# Designing a minibinder against a Campylobacterales flavodoxin-like protein

The target is a flavodoxin-like fold domain-containing protein from Campylobacterales.

Target sequence: MKKKTLIIMAHSNPNDSKINKRIKHTLENEEDIVYKDIKSLYQDYNFDVKKEQEDLLNAEKIIFQFPLYWWTAPAILKQWMDDIYTYGFAFTYDDKGAWKALNLQNKEFQMIVTIGGSEEDYKNMKVEVKDCLSSYSITASALGMKELDPYLLYGVDTHKYTNEQLDDIMIEVKEHIL

Starting binder sequence: SSEFDFYRRQAEQYTPGELLEEVERLYEKAERLRRLAREMEARGRTGAAARLQRRANRLVSKARFFAEFYLEKLEEE

A model of the two together, with the target as the first chain:
């Protein structure tokens, strides 16, 4: 069963855009996917809050797609979250002053993350990428979302993928998120 | 492990009924991935086939973890 899916893609420098751009081209015309390249849509970081919130309301599943730089997402994604995940839309407080998730409750949340270094690099550093992503997981939990396993693609700076390997990866990405 | 800690946090997001449904979804997805892995193998795409097989195996392991968590929730209620 296909879920109506909103993908928020936050791109970065030109070197990483090749793989994330390929993911965009693979997914942007898929049935039941609303694909938003927010850097291209909002070059000045001046978001259309009402439109963004409307797209969130219509979606059953939310995906953040981004390259991992300095062990976090590009800055535009943080600004998008700050501006879009507002009081009265994403959360509120009940009559007793306790935190209450609102319109994003029970939606699925998932990440597609490209990573410059190899899996071996991270093993040697003793760093788990999932730990680097914890703030996004905590946010999803606080908003009542059901987090699914991320798709993590390592080695985008350290391995030269052939076009055939990229085609295979696009199939794997589609299967991961569907 | 960090992986099982993540699975536990995920499982805690579900009611018992939803968790059982999720177990079924995980098994169905694992079977879909195994079929795709066989198709990729038949086309000589052995790297992709191996990755898909490993993902399918992880989904089965996750489904078993979720099923055990479901049984634990029932005993607590």
């Amino acid at each position: 069963m296909k879920k109506k899916t909103l993908i928020i893609m936050a791109h970065s420098n030109p070197n990483d855009s090749k793989i994330n751009k390929r993911i965009k081209h693979t997914l942007e015309n898929e049935e039941d996917i609303v694909y938003k390249d927010i850097k291209s849509l909002y070059q000045d970081y001046n978001f259309d809050v009402k439109k963004e919130q409307e797209d969130l309301l219509n979606a059953e599943k939310i995906i953040f797609q981004f390259p991992l730089y300095w062990w976090t997402a590009p800055a535009i994604l943080k600004q998008w979250m700050d501006d879009i995940y507002t009081y009265g839309f994403a959360f509120t407080y009940d009559d007793k002053g306790a935190w209450k998730a609102l319109n994003l409750q029970n939606k699925e949340f998932q990440m597609i993350v490209t990573i410059g270094g190899s899996e071996e690099d991270y093993k040697n550093m003793k760093v788990e990428v999932k730990d680097c992503l914890s703030s996004y997981s905590i946010t999803a939990s606080a908003l009542g979302m059901k987090e699914l396993d991320p798709y993590l693609l390592y080695g985008v700076d350290t391995h030269k993928y052939t076009n055939e390997q990229l085609d295979d990866i696009m199939i794997e990405v589609k299967e991961h998120i569907l | 492990s960090s992986e099982f800690d993540f699975y536990r946090r995920q499982a805690e997001q579900y009611t018992p009924g939803e968790l059982l449904e999720e177990v079924e979804r995980l098994y169905e997805k694992a079977e879909r991935l195994r079929r795709l892995a066989r198709e990729m193998e038949a086309r000589g795409r052995t790297g992709a086939a191996a990755r898909l097989q490993r993902r399918a195996n992880r989904l089965v392991s996750k489904a078993r973890f979720f099923a055990e968590f479901y049984l634990e929730k029932l005993e607590e209620e």

All structures and binding effects described here are computed, not measured.

## Helix 1 and contacts across the binder

The first design is F6→Y, in helix 1, where the binder's phenylalanine lies against target E147, D149 and P150. The replacement is predicted to strengthen the interaction and becomes the current lead. Y6 rests on target K130 and E147 and hydrogen-bonds to E147, so the added hydroxyl probably suits this polar surface.

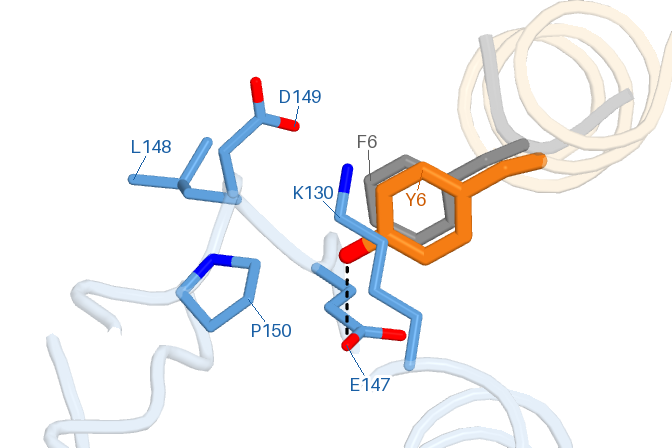
F6→Y beside target K130, E147, D149 and P150, with the old side chain gray, the new one orange and target residues blue. Here and below, any dashes link polar atoms that lie close in one sampled model; the text counts only contacts that most of the models share.

Y6→I + R45→Y + R55→K alters that tyrosine, a loop arginine salt-bridged to target E164 and D168, and a helix 3 arginine hydrogen-bonded to target H176. This variant is modelled to engage far less strongly than the current lead. No reliable bound arrangement emerges. Losing the hydroxyl or the loop's charge could be responsible.

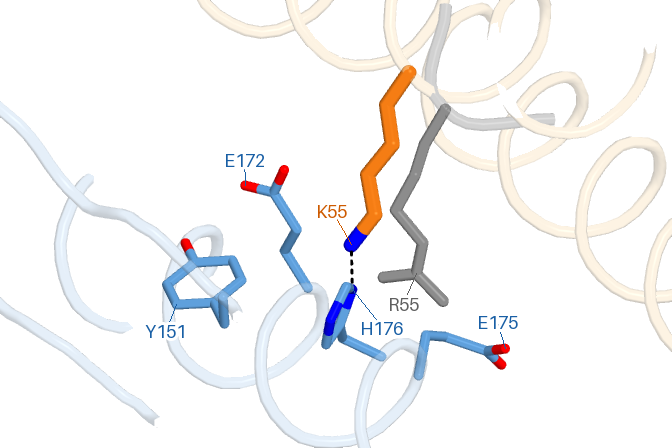
R55→K near target Y151, E172, E175 and H176.

K29→G + R58→S removes a helix 2 lysine that bonds to the backbone of target H176 and L178, and a helix 3 arginine near the like-charged target K130. The pair is predicted to be detrimental. Neither new residue keeps a steady contact. The lost lysine bonds are a likely cause, and glycine may also destabilize the helix.

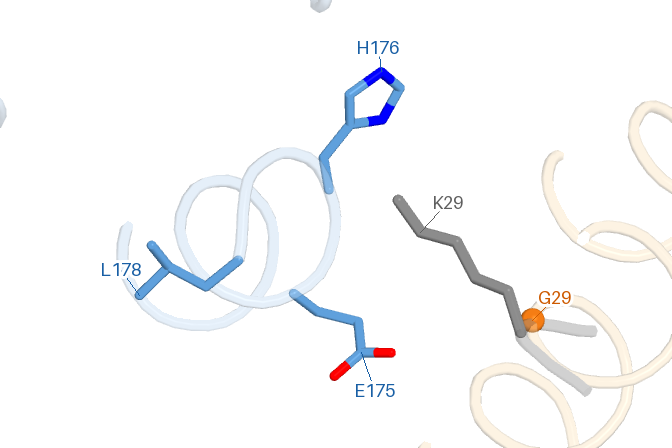
K29→G near target E175, H176 and L178.

Q13→Y replaces a helix 1 glutamine that hydrogen-bonds to target S141 and leans on K146. Here the replacement lowers predicted binding. Tyrosine contacts target K146 and E147 and bonds to the E147 backbone, but gives up S141. The slimmer glutamine may fit better.

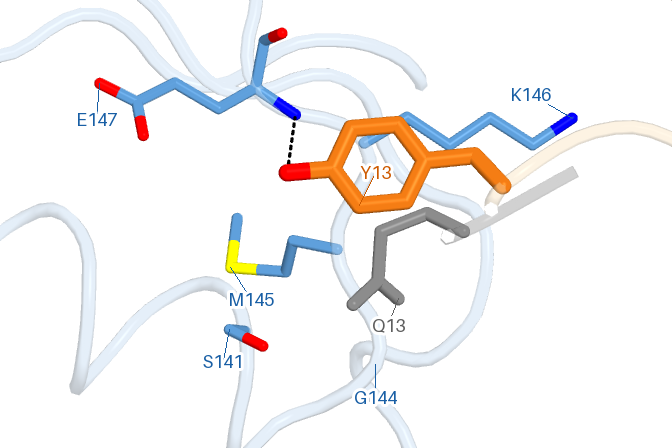
Q13→Y beside target S141, K146 and E147.

In Q10→G + R55→K + K62→H, the original residues bond to target E147 and D149, to H176, and to D149, respectively. Grafting these onto the current lead leaves its modelled grip about unchanged, and they are not kept. G10 loses contact, but K55 reaches target Y151 and the L152 backbone, and H62 hydrogen-bonds to D149. These and new contacts elsewhere may offset the losses.

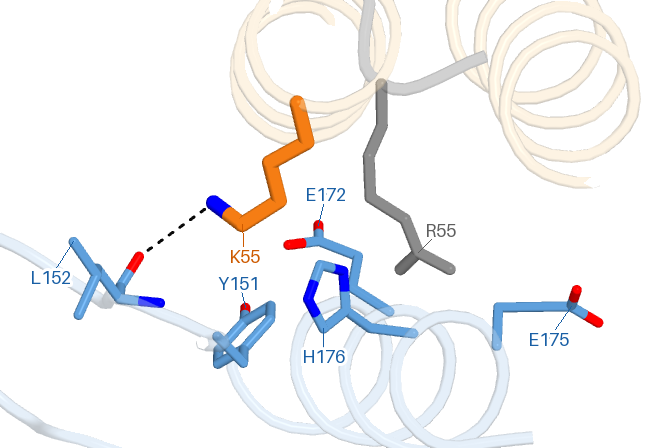
R55→K near target Y151, L152 and H176.

## The acidic helix and the D149 loop

Y14→Q + L36→V + A48→L changes binder residues that touch target K146, E175 and D168, respectively. Carrying these, the binder is greatly impaired in predicted binding. V36 still meets E175, and L48 covers target D168, I171 and E172. However, Q14 leaves K146 and binder E18 loses its salt bridge there, which may outweigh the added packing.

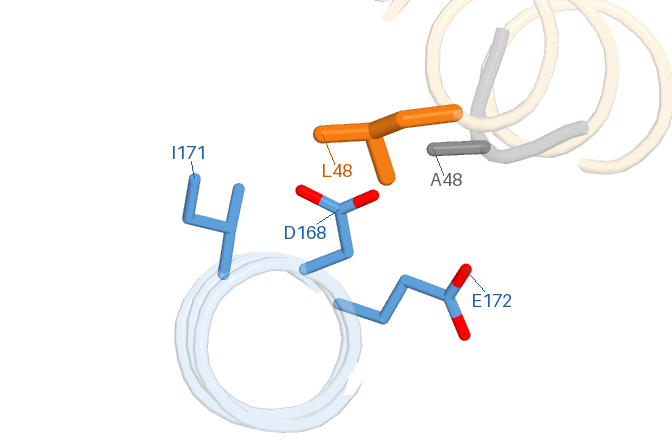
A48→L beside target D168, I171 and E172.

R58→T removes the binder's positive charge near target K130. It is expected to leave the interaction essentially alone and is not kept. Threonine only grazes target D149, while binder Y7 gains a hydrogen bond to it. Any repulsion from K130 apparently costs little.

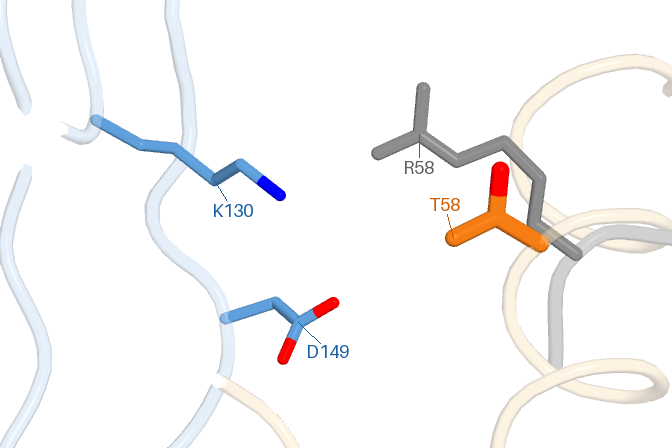
R58→T near target K130 and D149.

R9→W + A48→L changes a helix 1 arginine with no steady partner and the helix 3 alanine against target D168. This variant is modelled to engage more strongly and becomes the current lead. W9 lies on target S137, S141 and E147, and L48 again spans D168, I171 and E172. Both plausibly bury more surface, though their shares are unknown. The earlier loss with L48 now seems more likely to stem from Y14→Q or L36→V.

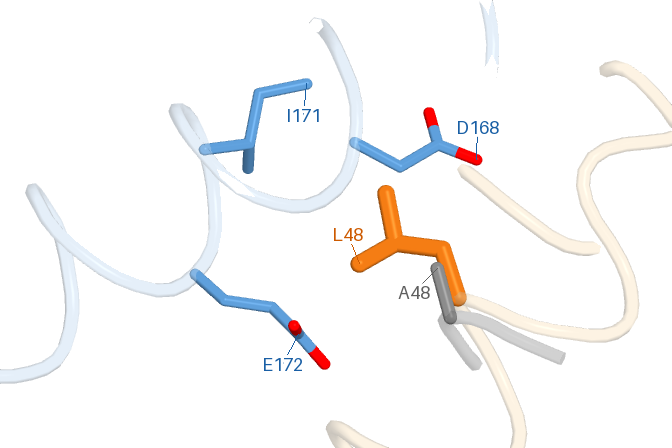
A48→L against target D168, I171 and E172.

K29→Q + R45→M + R55→K changes the binder's links to the target's C-terminal backbone, D168 and H176, respectively. The set is predicted to be severely detrimental, and no dependable complex is found. Because K55 was tolerated in another combination, suspicion falls on the lost charges at binder positions 29 and 45.

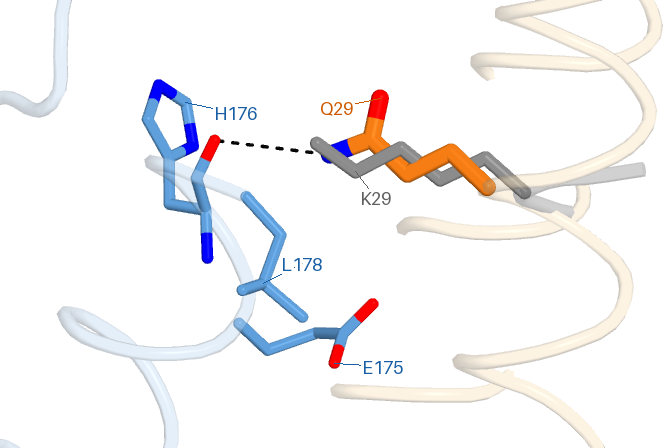
K29→Q near target E175, H176 and L178.

Q13→K + R32→Q + L36→E replaces the glutamine at target K146 and E147, plus two helix 2 residues that meet target E175 through a salt bridge and packing. Here predicted binding falls sharply. K13 hydrogen-bonds to target S141 and Q32 to E175, while E36 sets a negative charge beside E175. That repulsion, with the arginine gone, is a plausible cause.

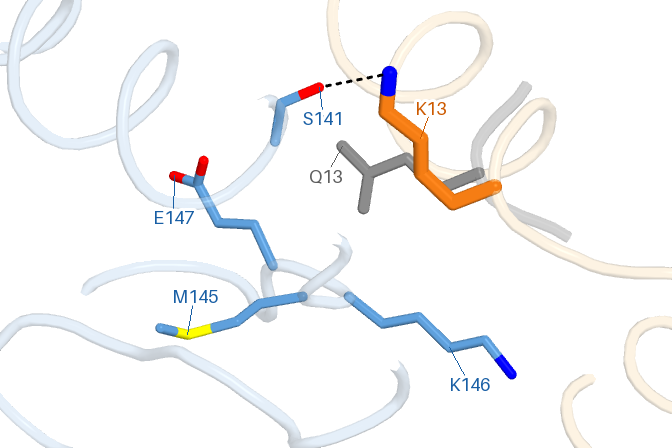
Q13→K near target S141, K146 and E147.

## Helix 1 and neighboring positions

Y6→R replaces the ring that lies on target K130, E147 and P150 and bonds to E147. Grafting it onto the current lead greatly loosens the modelled grip. Arginine stays against K130 and forms a salt bridge with target D131, but binder W9 and Q10 lose their E147 contacts, and Q10 also releases D149. The tyrosine may help position its neighbors.

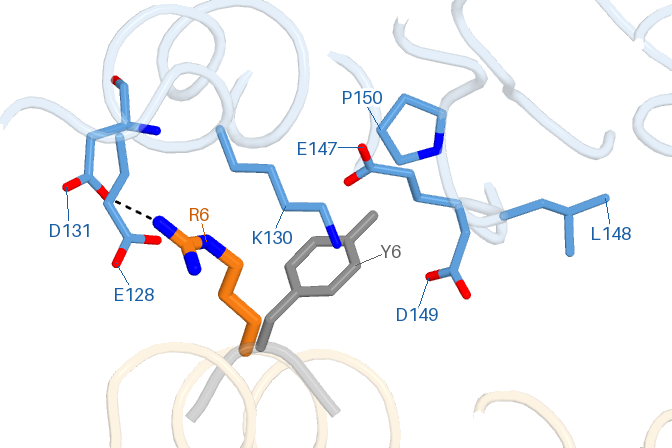
Y6→R among target K130, D131, E147 and D149.

E12→K reverses a helix 1 charge that has no steady target contact. Carrying it, the binder is about unchanged in predicted binding, so the current lead stays. Lysine finds no partner either, as fits a position away from the interface.

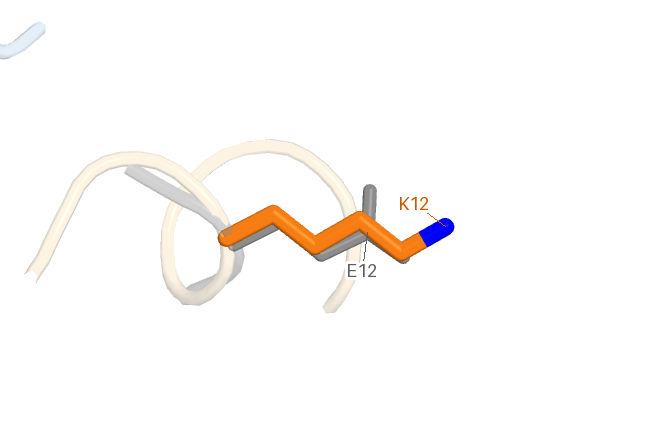
E12→K, with no target residue close enough to be drawn.

Y7→F + R32→H + R58→Y changes the arginine salt-bridged to target E175 and two binder residues that lack steady contacts in the current lead. The combination is predicted to strengthen the interaction and is carried forward. F7 makes no steady contact, H32 packs against and hydrogen-bonds to E175, and Y58 does likewise with target D149. Binder K29 and R55 gain salt bridges to E175 and D149, respectively. Fuller engagement of these acids probably helps, though no replacement can be credited alone.

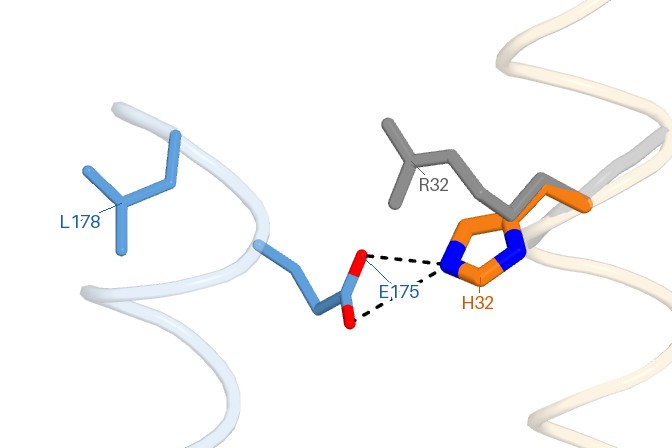
R32→H near target E175 and L178.

## Charged positions and the interface rim

K62→R swaps the helix 3 lysine salt-bridged to target D149. This variant is modelled to engage far less strongly than the current lead. The salt bridge survives, but binder Y6 loses its bond to target E147, Q10 its bond to D149, and Q13 its contact with K146. The bulkier guanidinium group may disturb helix 1's seating.

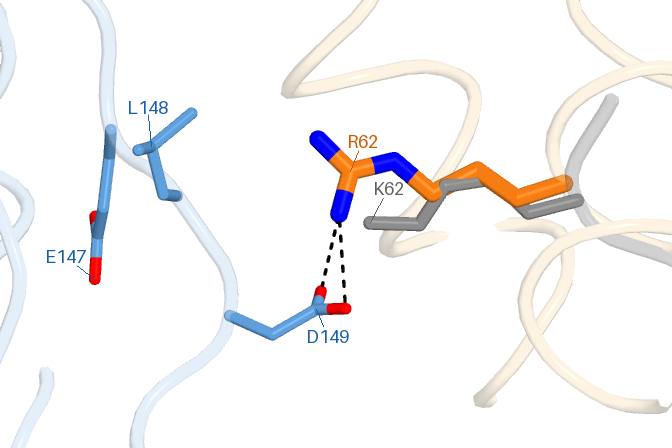
K62→R beside target E147, L148 and D149.

E3→D + Y6→K + R25→V changes a glutamate without steady contacts, the tyrosine at target K130 and E147, and an arginine that brushes target L148. The set is predicted to be detrimental. D3 and V25 have no steady partners. K6 forms a salt bridge with target D149, while binder W9 shifts from target S137 and E147 to S141. As with arginine, a new charge pair seems a poor substitute for the tyrosine.

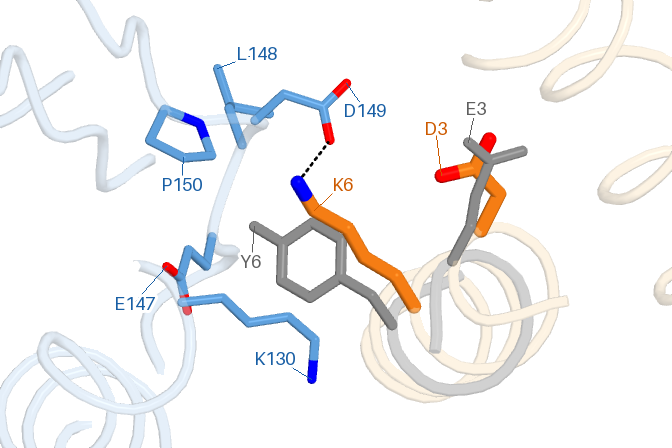
Y6→K and E3→D, with target K130, E147, D149 and P150.

E18→K + L48→F alters the binder's salt bridge to target K146 and its leucine on D168, I171 and E172. Here predicted binding drops steeply. K18 loses contact, and F48 touches the same residues as leucine while binder R51 stops packing on E172. The charge reversal is a likely cause, though the ring may also crowd its site.

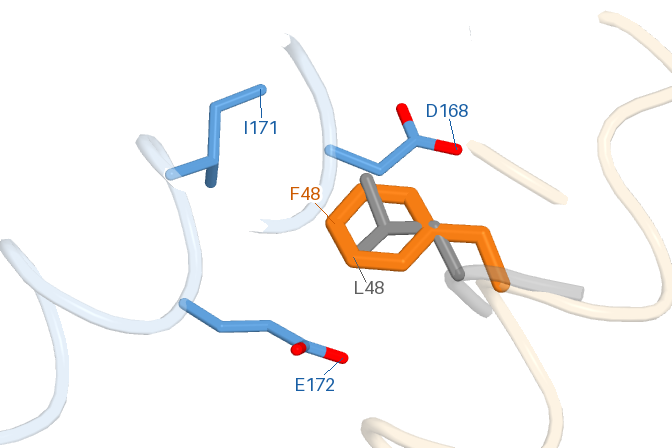
L48→F beside target D168, I171 and E172.

M40→K replaces a helix 2 methionine with no steady contact in the current lead. Adding it leaves the modelled grip about the same, and it is not kept. Lysine only skims target I171, probably too lightly to matter.

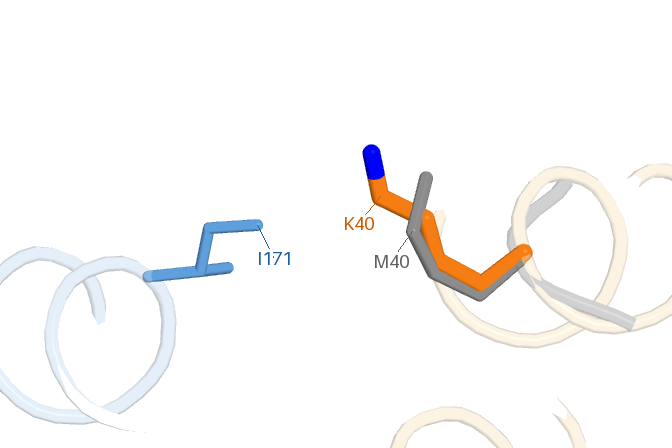
M40→K near target I171.

## What the target wants

The best design overall carries F6→Y + Y7→F + R9→W + R32→H + A48→L + R58→Y. It is predicted to bind far better than the starting binder, with a confidently modelled interface.

Final binder sequence: SSEFDYFRWQAEQYTPGELLEEVERLYEKAEHLRRLAREMEARGRTGLAARLQRRANYLVSKARFFAEFYLEKLEEE

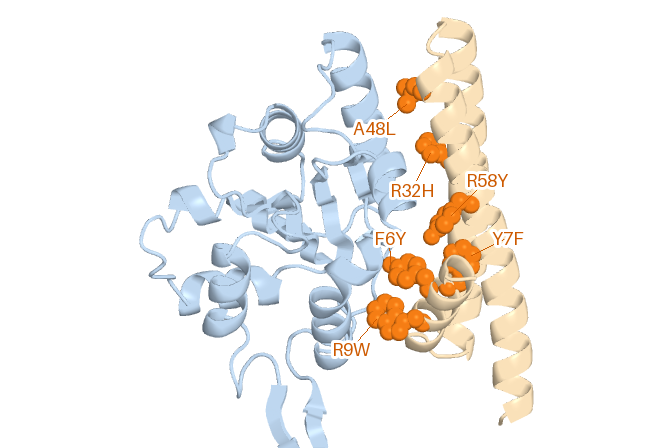
The final complex, with the target pale blue, the binder pale orange and side chains that differ from the start as orange spheres.

Around the target's K146–D149 loop, the predictions favor binder residues that combine packing with hydrogen bonding: tyrosine at 6, glutamine at 13 and, on evidence from combined replacements, W9 and Y58. They also favor keeping Y14 and a negative E18 against target K146, and lysine rather than arginine at 62 against D149.

Along the target's acidic helix, from E164 to E175, the favored binder has positive K29 and R45, a hydrogen-bonding H32, and leucines at 36 and 48. These preferences also come from grouped replacements. Binder positions 12 and 40 tolerate lysine without predicted gain.

The predictions argue against trading Y6 for a positive residue, enlarging Q13 to tyrosine, placing an acid beside target E175, or stripping the charges from binder positions 18, 29 and 45. A new or preserved salt bridge does not ensure better predicted binding when neighboring contacts are lost.